# Minibinder interface with Pontibacter excinuclease ABC subunit C

Target, excinuclease ABC subunit C from Pontibacter: MQVHEPHYFVYIFGDQPREDVEIGIAGNLQHLAHTKEAPAPHKAPPAKLVYYEHYKVEDEALNRERQLRDGTRDATYQLIESMNPNWLDLSDTLED

Starting minibinder: NPYDRAIRNFEFLFDLVREAAESGDEERFERAYRRFRNFLEDVIENKEAELEREGGDEELRRYIRRMRRLLRRLRRFHRRVIRRFRRQQ

Folding the sequences together gives this model.
């Protein structure tokens, strides 16, 4: 795989199983996962990368992000658990 | 289908292991291999336990078979790369 190929990731950050999650899109998932730091002062955003999908085309990633944001909490949890049933921090599978 | 998406994600993680192998850095490669292997084994164990509890889910059976095939490919790849490193010493 070429290091310079375009990469778009639809990601989900979480913490404890089946609690609040944050859905987003990034071009460099390894950087995002390893540089995420202390949260904002009043409420900590979820800090663990619990799910992602890789895309080579930005429009596909954007459409998928919208689809996930429009989905139910249960659908999102089931999606996470299909790949990551123990809600592990997937940044551990990515190099810094 | 969530299982199809998960398999694509595992293939991406496998590509990261291939990149580590291409670097020529054996320690980097071993770390990348162990991280992905351990993660994939954990998912397989969890899904096999789920299958045993619920039985009869053909999509889950297929998913487990695909993950096991991927794990075999990963282990074969690891052996090839290690033999290559030993030949270069």

All structures here are computer models, and every effect on binding is predicted from them rather than measured.

## Helix 1 and the target surface at Y52, S82 and M83

A6→V + L16→F is evaluated against the starting design, the first reference, and the predicted effect on binding is strongly unfavorable. Both positions lie on binder helix 1. A6 rests against target M83, and the branched valine also reaches S82. L16 only grazes target Q30, T93 and L94, whereas phenylalanine settles against Q30 and L94. The added bulk may keep the helix from seating well, but the contacts alone do not explain the loss.

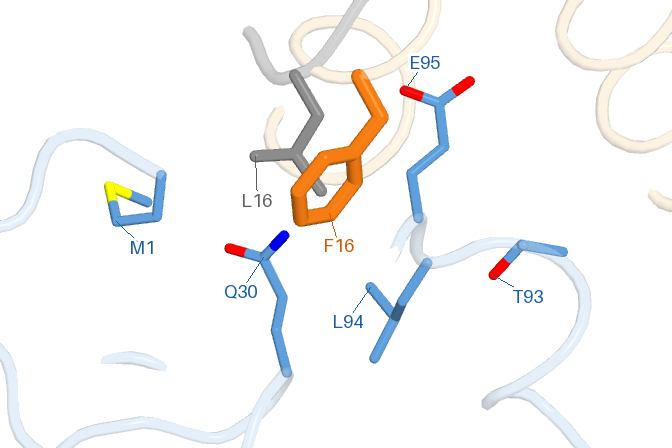
L16→F near target Q30, T93 and L94, with the old side chain in gray, the new one in orange and target residues in blue. Only one of the repeated predictions is pictured each time, with dashes for its possible hydrogen bonds; the text follows the consensus of the predictions, so the two can differ.

F10→I + F12→A is predicted to be highly unfavorable for binding. In the reference, binder F10 covers target M83, and binder F12 lies on a patch of strand residues, target F9, Y52 and H54. The mutant cannot be placed reliably on the target. Removing two aromatic rings from helix 1 plausibly costs too much hydrophobic surface, although their shares cannot be separated.

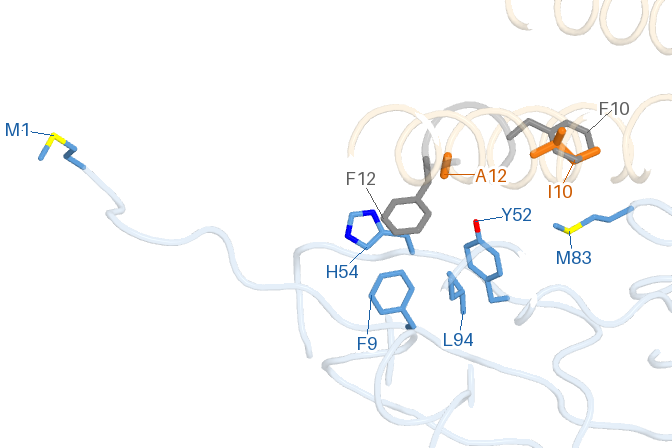
F10→I + F12→A with target F9, Y52, H54 and M83.

For binding to the target, L13→E + L16→I + K47→R + Y63→L is expected to be very detrimental. On helix 1, E13 replaces leucine's packing against target Y52 and T93 with hydrogen bonds, and I16 meets target L94. On helix 2, R47 keeps lysine's hydrogen bond to the target E81 backbone and adds one to that of S82. On helix 3, L63 has no hydroxyl and loses tyrosine's bond to the S82 backbone. Binder F39 also leaves target M83. The new hydrogen bonds may not repay the cost of putting a charge where a leucine packed. The starting design remains the reference.

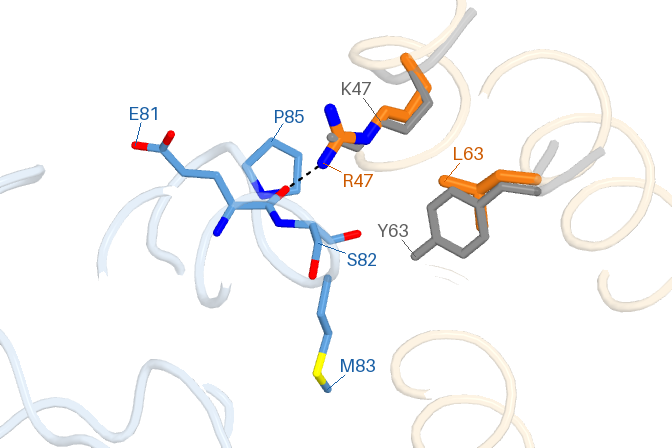
K47→R + Y63→L beside target E81, S82, M83 and P85.

When introduced into this binder, P2→E + L13→P improves predicted binding. At the start of helix 1, P2 only brushes target L79 and S82, while glutamate rests on S82. Proline at 13 gives up most of leucine's contact with target Y52 and T93. Elsewhere, binder R5 and N9 gain packing against target E53, and binder F12 against target L94. Binder N9 stops packing against target Y52, binder F39 leaves target M83, and binder D42 loses its hydrogen bond to target N86. Proline can bend a helix, so helix 1 may be settling differently, though neither mutation is tested alone. This design becomes the reference.

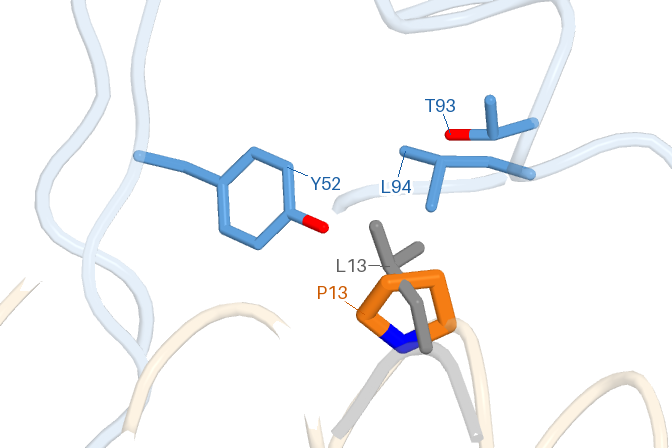
L13→P opposite target Y52, T93 and L94.

## Helix 2, the target's P85 loop and its acidic tail

Predicted affinity for the R31→K + V43→A variant goes down. Binder R31 forms a salt bridge with target D96, and the shorter lysine finds no lasting partner. Alanine at 43 still touches target P85, with less nonpolar surface than valine offers. Binder R35 gains packing and a backbone hydrogen bond at target D92, apparently too little to compensate. Neither mutation is kept.

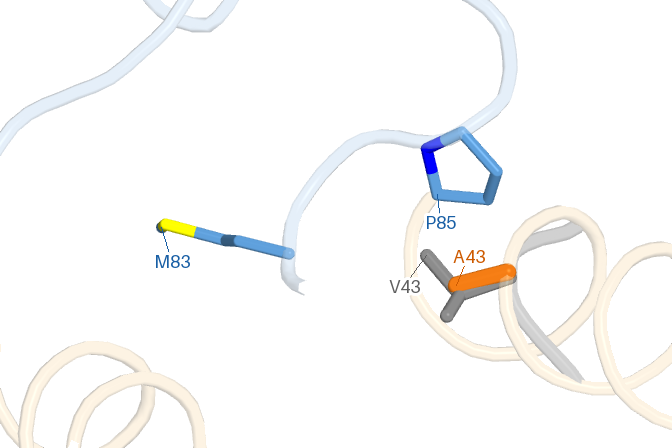
V43→A next to target M83 and P85.

R35→K + N46→H is assessed for its effect on binding, and the computed call is favorable. Lysine preserves arginine's salt bridge with target E95 and also lies against that residue. Histidine stays on target P85 but drops asparagine's hydrogen bond to N86. Binder R31 switches its salt bridge from target D96 to E95, binder N9 regains packing against target Y52, and binder F12 leaves target H54. A ring against proline, or a closer fit to the acidic tail, could account for the gain. Both mutations pass into the reference.

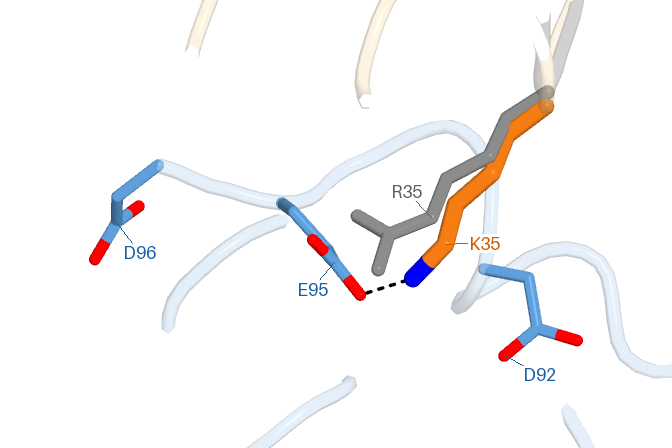
R35→K among target D92, E95 and D96.

E2→M + K35→R is modelled as roughly neutral for binding. On helix 1, methionine keeps the contact with target S82 and extends to the nonpolar L79, while binder F12 picks up target M1. Arginine at 35 retains the salt bridge to target E95 without lysine's packing. These effects may be small or may cancel, and the reference is unchanged.

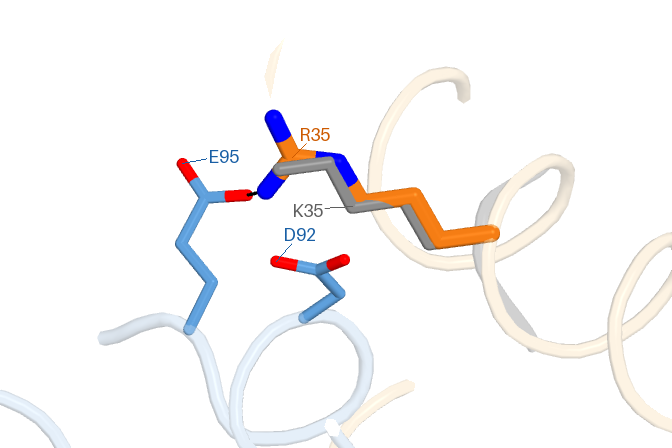
K35→R with target D92 and E95.

## Around target M83 and the Y51–H54 strand

For binding to the target, N9→I + F10→W is predicted to be severely detrimental. Binder N9 hydrogen-bonds to the backbone of target Y52 and nestles against Y52, E53 and M83, and binder F10 also lies on M83. The mutant has no dependable binding orientation. Isoleucine's side chain cannot make that hydrogen bond, and tryptophan needs more room than phenylalanine, so either could be responsible.

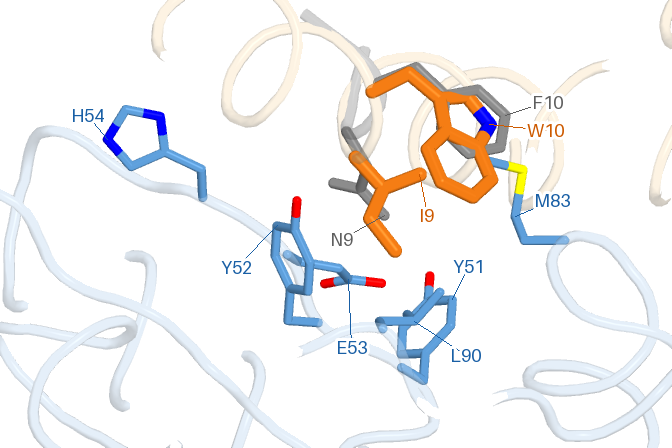
N9→I + F10→W near target Y51, Y52, E53 and M83.

When introduced into the reference, A6→T + H46→E impairs computed binding. Threonine still contacts target M83, and glutamate still contacts target P85. Around them, binder E2 moves from target S82 to L79, binder N9 leaves M83 and gains a hydrogen bond to the target H54 backbone, and binder D42 meets target L88. A branched residue at 6 may nudge helix 1 aside, as valine may have done earlier. An extra negative charge may also suit this acidic target poorly.

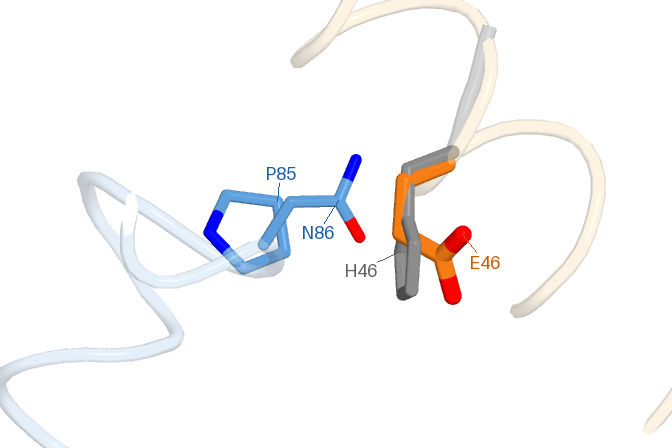
H46→E beside target P85 and N86.

Predicted affinity for the R5→H + K47→N variant falls sharply. Histidine remains against target E53 and R64, losing both arginine's salt bridge to E53 and its like-charge pairing with R64. Binder K47 hydrogen-bonds to the target E81 backbone and lies along S82 and P85, whereas the shorter asparagine holds none of these contacts. Binder K35 also loses its packing against target E95. Lost reach at 47 is a plausible cause, but is not isolated.

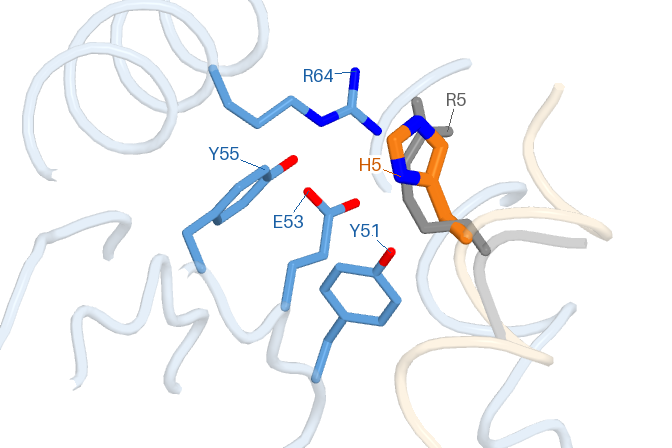
R5→H with target Y51, E53, Y55 and R64.

N9→S + F10→L is evaluated next, and the predicted effect on binding is about neutral. Serine keeps the backbone hydrogen bond and packing at target Y52, though it no longer touches E53 or M83. Leucine takes over phenylalanine's contact with target M83. Binder D42 gains target L88, while binder F39 loses N84 and L88. This suggests that a small hydrogen-bonding residue at 9 and a medium-sized hydrophobe at 10 are sufficient. The reference stays as it is.

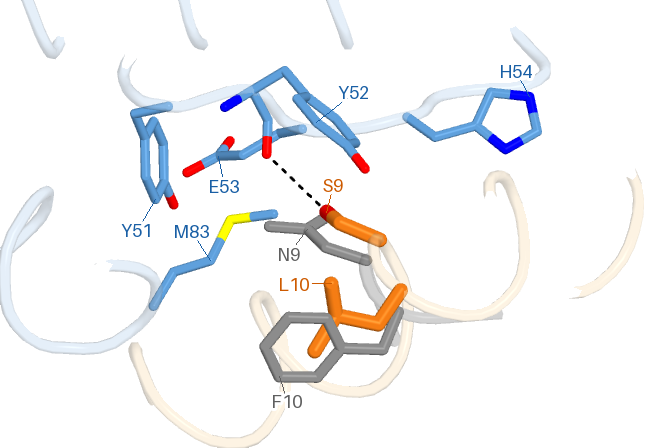
N9→S + F10→L near target Y52, E53 and M83.

R5→Q + F12→V + R66→Q + F85→L is predicted to be favorable for binding. Glutamine at 5 stays against target E53, giving up the salt bridge but removing a positive charge near target R64. Binder F12 touches target F9 and L94 in the reference, whereas the compact valine sits on F9, Y52 and H54. Positions 66 and 85, on binder helix 3, make no persistent target contact before or after.

Binder N9 adds a hydrogen bond to target Y51. Lost are the packing of binder L16 and K35 against target Q30 and E95, respectively, and binder R31's salt bridge to E95. Less repulsion and a closer fit to the strands may outweigh these losses. All four mutations enter the reference together.

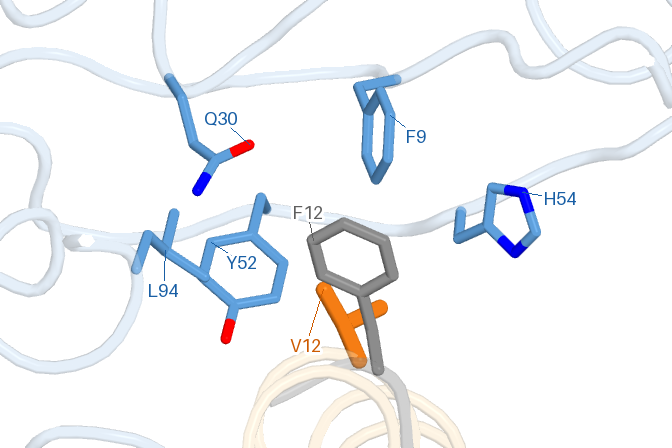
F12→V with target F9, Y52, H54 and L94.

## Helices 1 and 2 across the strands, loop and tail

For binding to the target, E2→Q + V12→F + K35→R + V43→K is computed to be strongly detrimental. In the reference, binder E2 contacts target S82, V12 the aromatic strand patch, K35 target E95, and V43 target P85. No reliable complex emerges for the mutant. Binder F12 and R35 both occur in earlier references, which casts suspicion on the long, charged lysine at the nonpolar P85 contact, without proving it responsible.

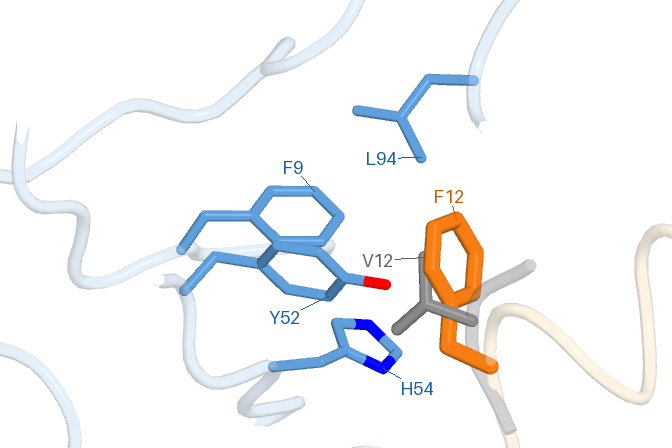
V12→F opposite target F9, Y52, H54 and L94.

When introduced into this binder, N9→L + V12→F greatly weakens predicted binding. Binder N9 hydrogen-bonds to target Y51 and the Y52 backbone, one helical turn from V12 on the aromatic patch. The mutant's placement is too uncertain to assign contacts. Leucine is close to asparagine in size but cannot supply those bonds, which points to a need for polarity at 9. Phenylalanine may also fit this reference less well than earlier ones.

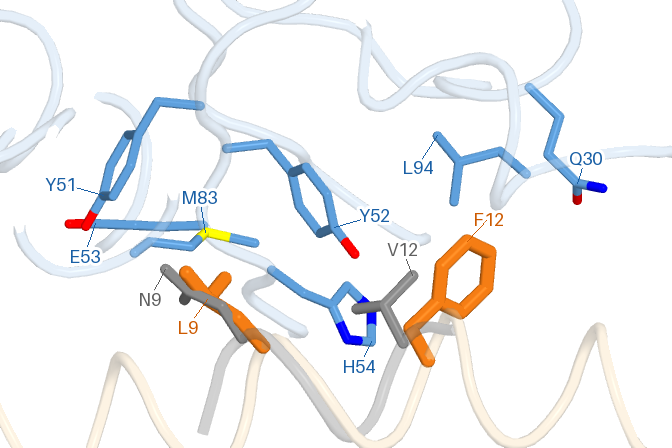
N9→L + V12→F alongside target Y51, Y52, H54 and M83.

Predicted affinity for the E2→N + N9→K + R28→F + F39→N variant drops steeply. Binder E2 normally touches target S82, and N9 bonds to the strand. On helix 2, R28 pairs with target D96, and F39 lies among target N84, L88, L90 and T93. Again the model settles on no trustworthy arrangement. Lysine may be too long for position 9, phenylalanine cannot form the salt bridge, and asparagine at 39 removes a broad hydrophobic surface, so several causes are possible.

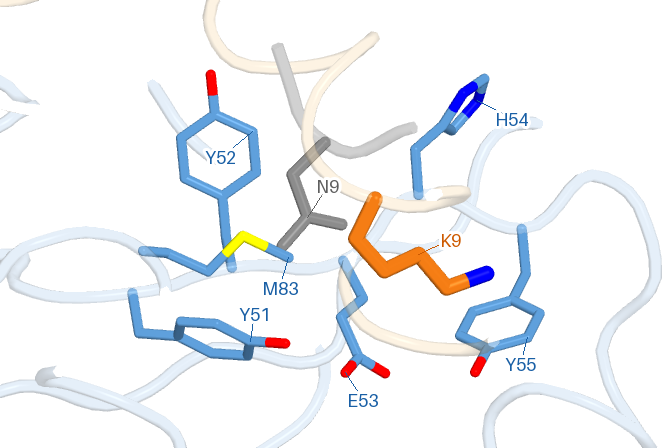
N9→K near target Y51, Y52, E53 and M83.

K35→A + H46→K is evaluated for binding, and the prediction is essentially neutral. Alanine loses the salt bridge to target E95 and only skims D92 and T93. Lysine replaces histidine against target P85, and binder L16 regains target Q30. The salt bridge at 35 may be dispensable, or the other changes may offset its loss. Neither mutation is carried forward.

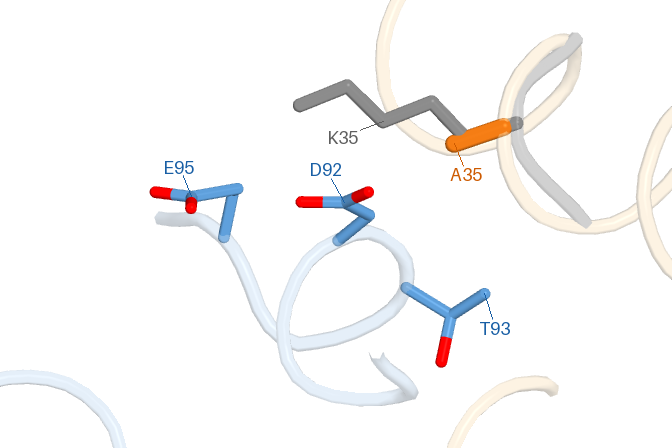
K35→A beside target D92, T93 and E95.

## The whole interface

The best design carries P2→E + R5→Q + F12→V + L13→P + R35→K + N46→H + R66→Q + F85→L. Its interface is modelled with confidence, and it is predicted to bind far better than the starting design.

Final sequence: NEYDQAIRNFEVPFDLVREAAESGDEERFERAYRKFRNFLEDVIEHKEAELEREGGDEELRRYIRQMRRLLRRLRRFHRRVIRRLRRQQ

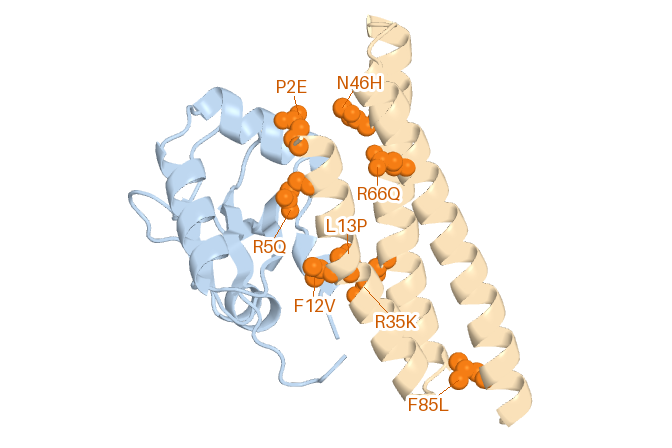
The final complex, with the target in pale blue, the binder in pale orange and side chains that differ from the start as orange spheres.

On binder helix 1, the predictions favor a small polar residue at 9, asparagine or serine, that hydrogen-bonds to the target Y52 backbone. Around it they favor modest nonpolar side chains: alanine at 6 and phenylalanine or leucine at 10 against target M83, and valine at 12 on target F9, Y52 and H54. Glutamate at 2, uncharged glutamine at 5 and proline at 13 each accompany a predicted gain.

On helices 2 and 3, the favored designs keep binder F39 against target L88, L90 and T93, V43 and H46 on target P85, and the long hydrogen-bond donors K47 and Y63 at the backbone of target E81 and S82. Basic residues at 28 and 35 complement the target's acidic tail, though 35 appears tolerant of change.

The predictions disfavor designs with hydrophobic or long charged residues at 9, branched residues at 6, alanine or lysine at 43, or shorter side chains at 39, 47 or 63. Each of these trends is inferred from combined mutations, and added contacts alone do not ensure better predicted binding.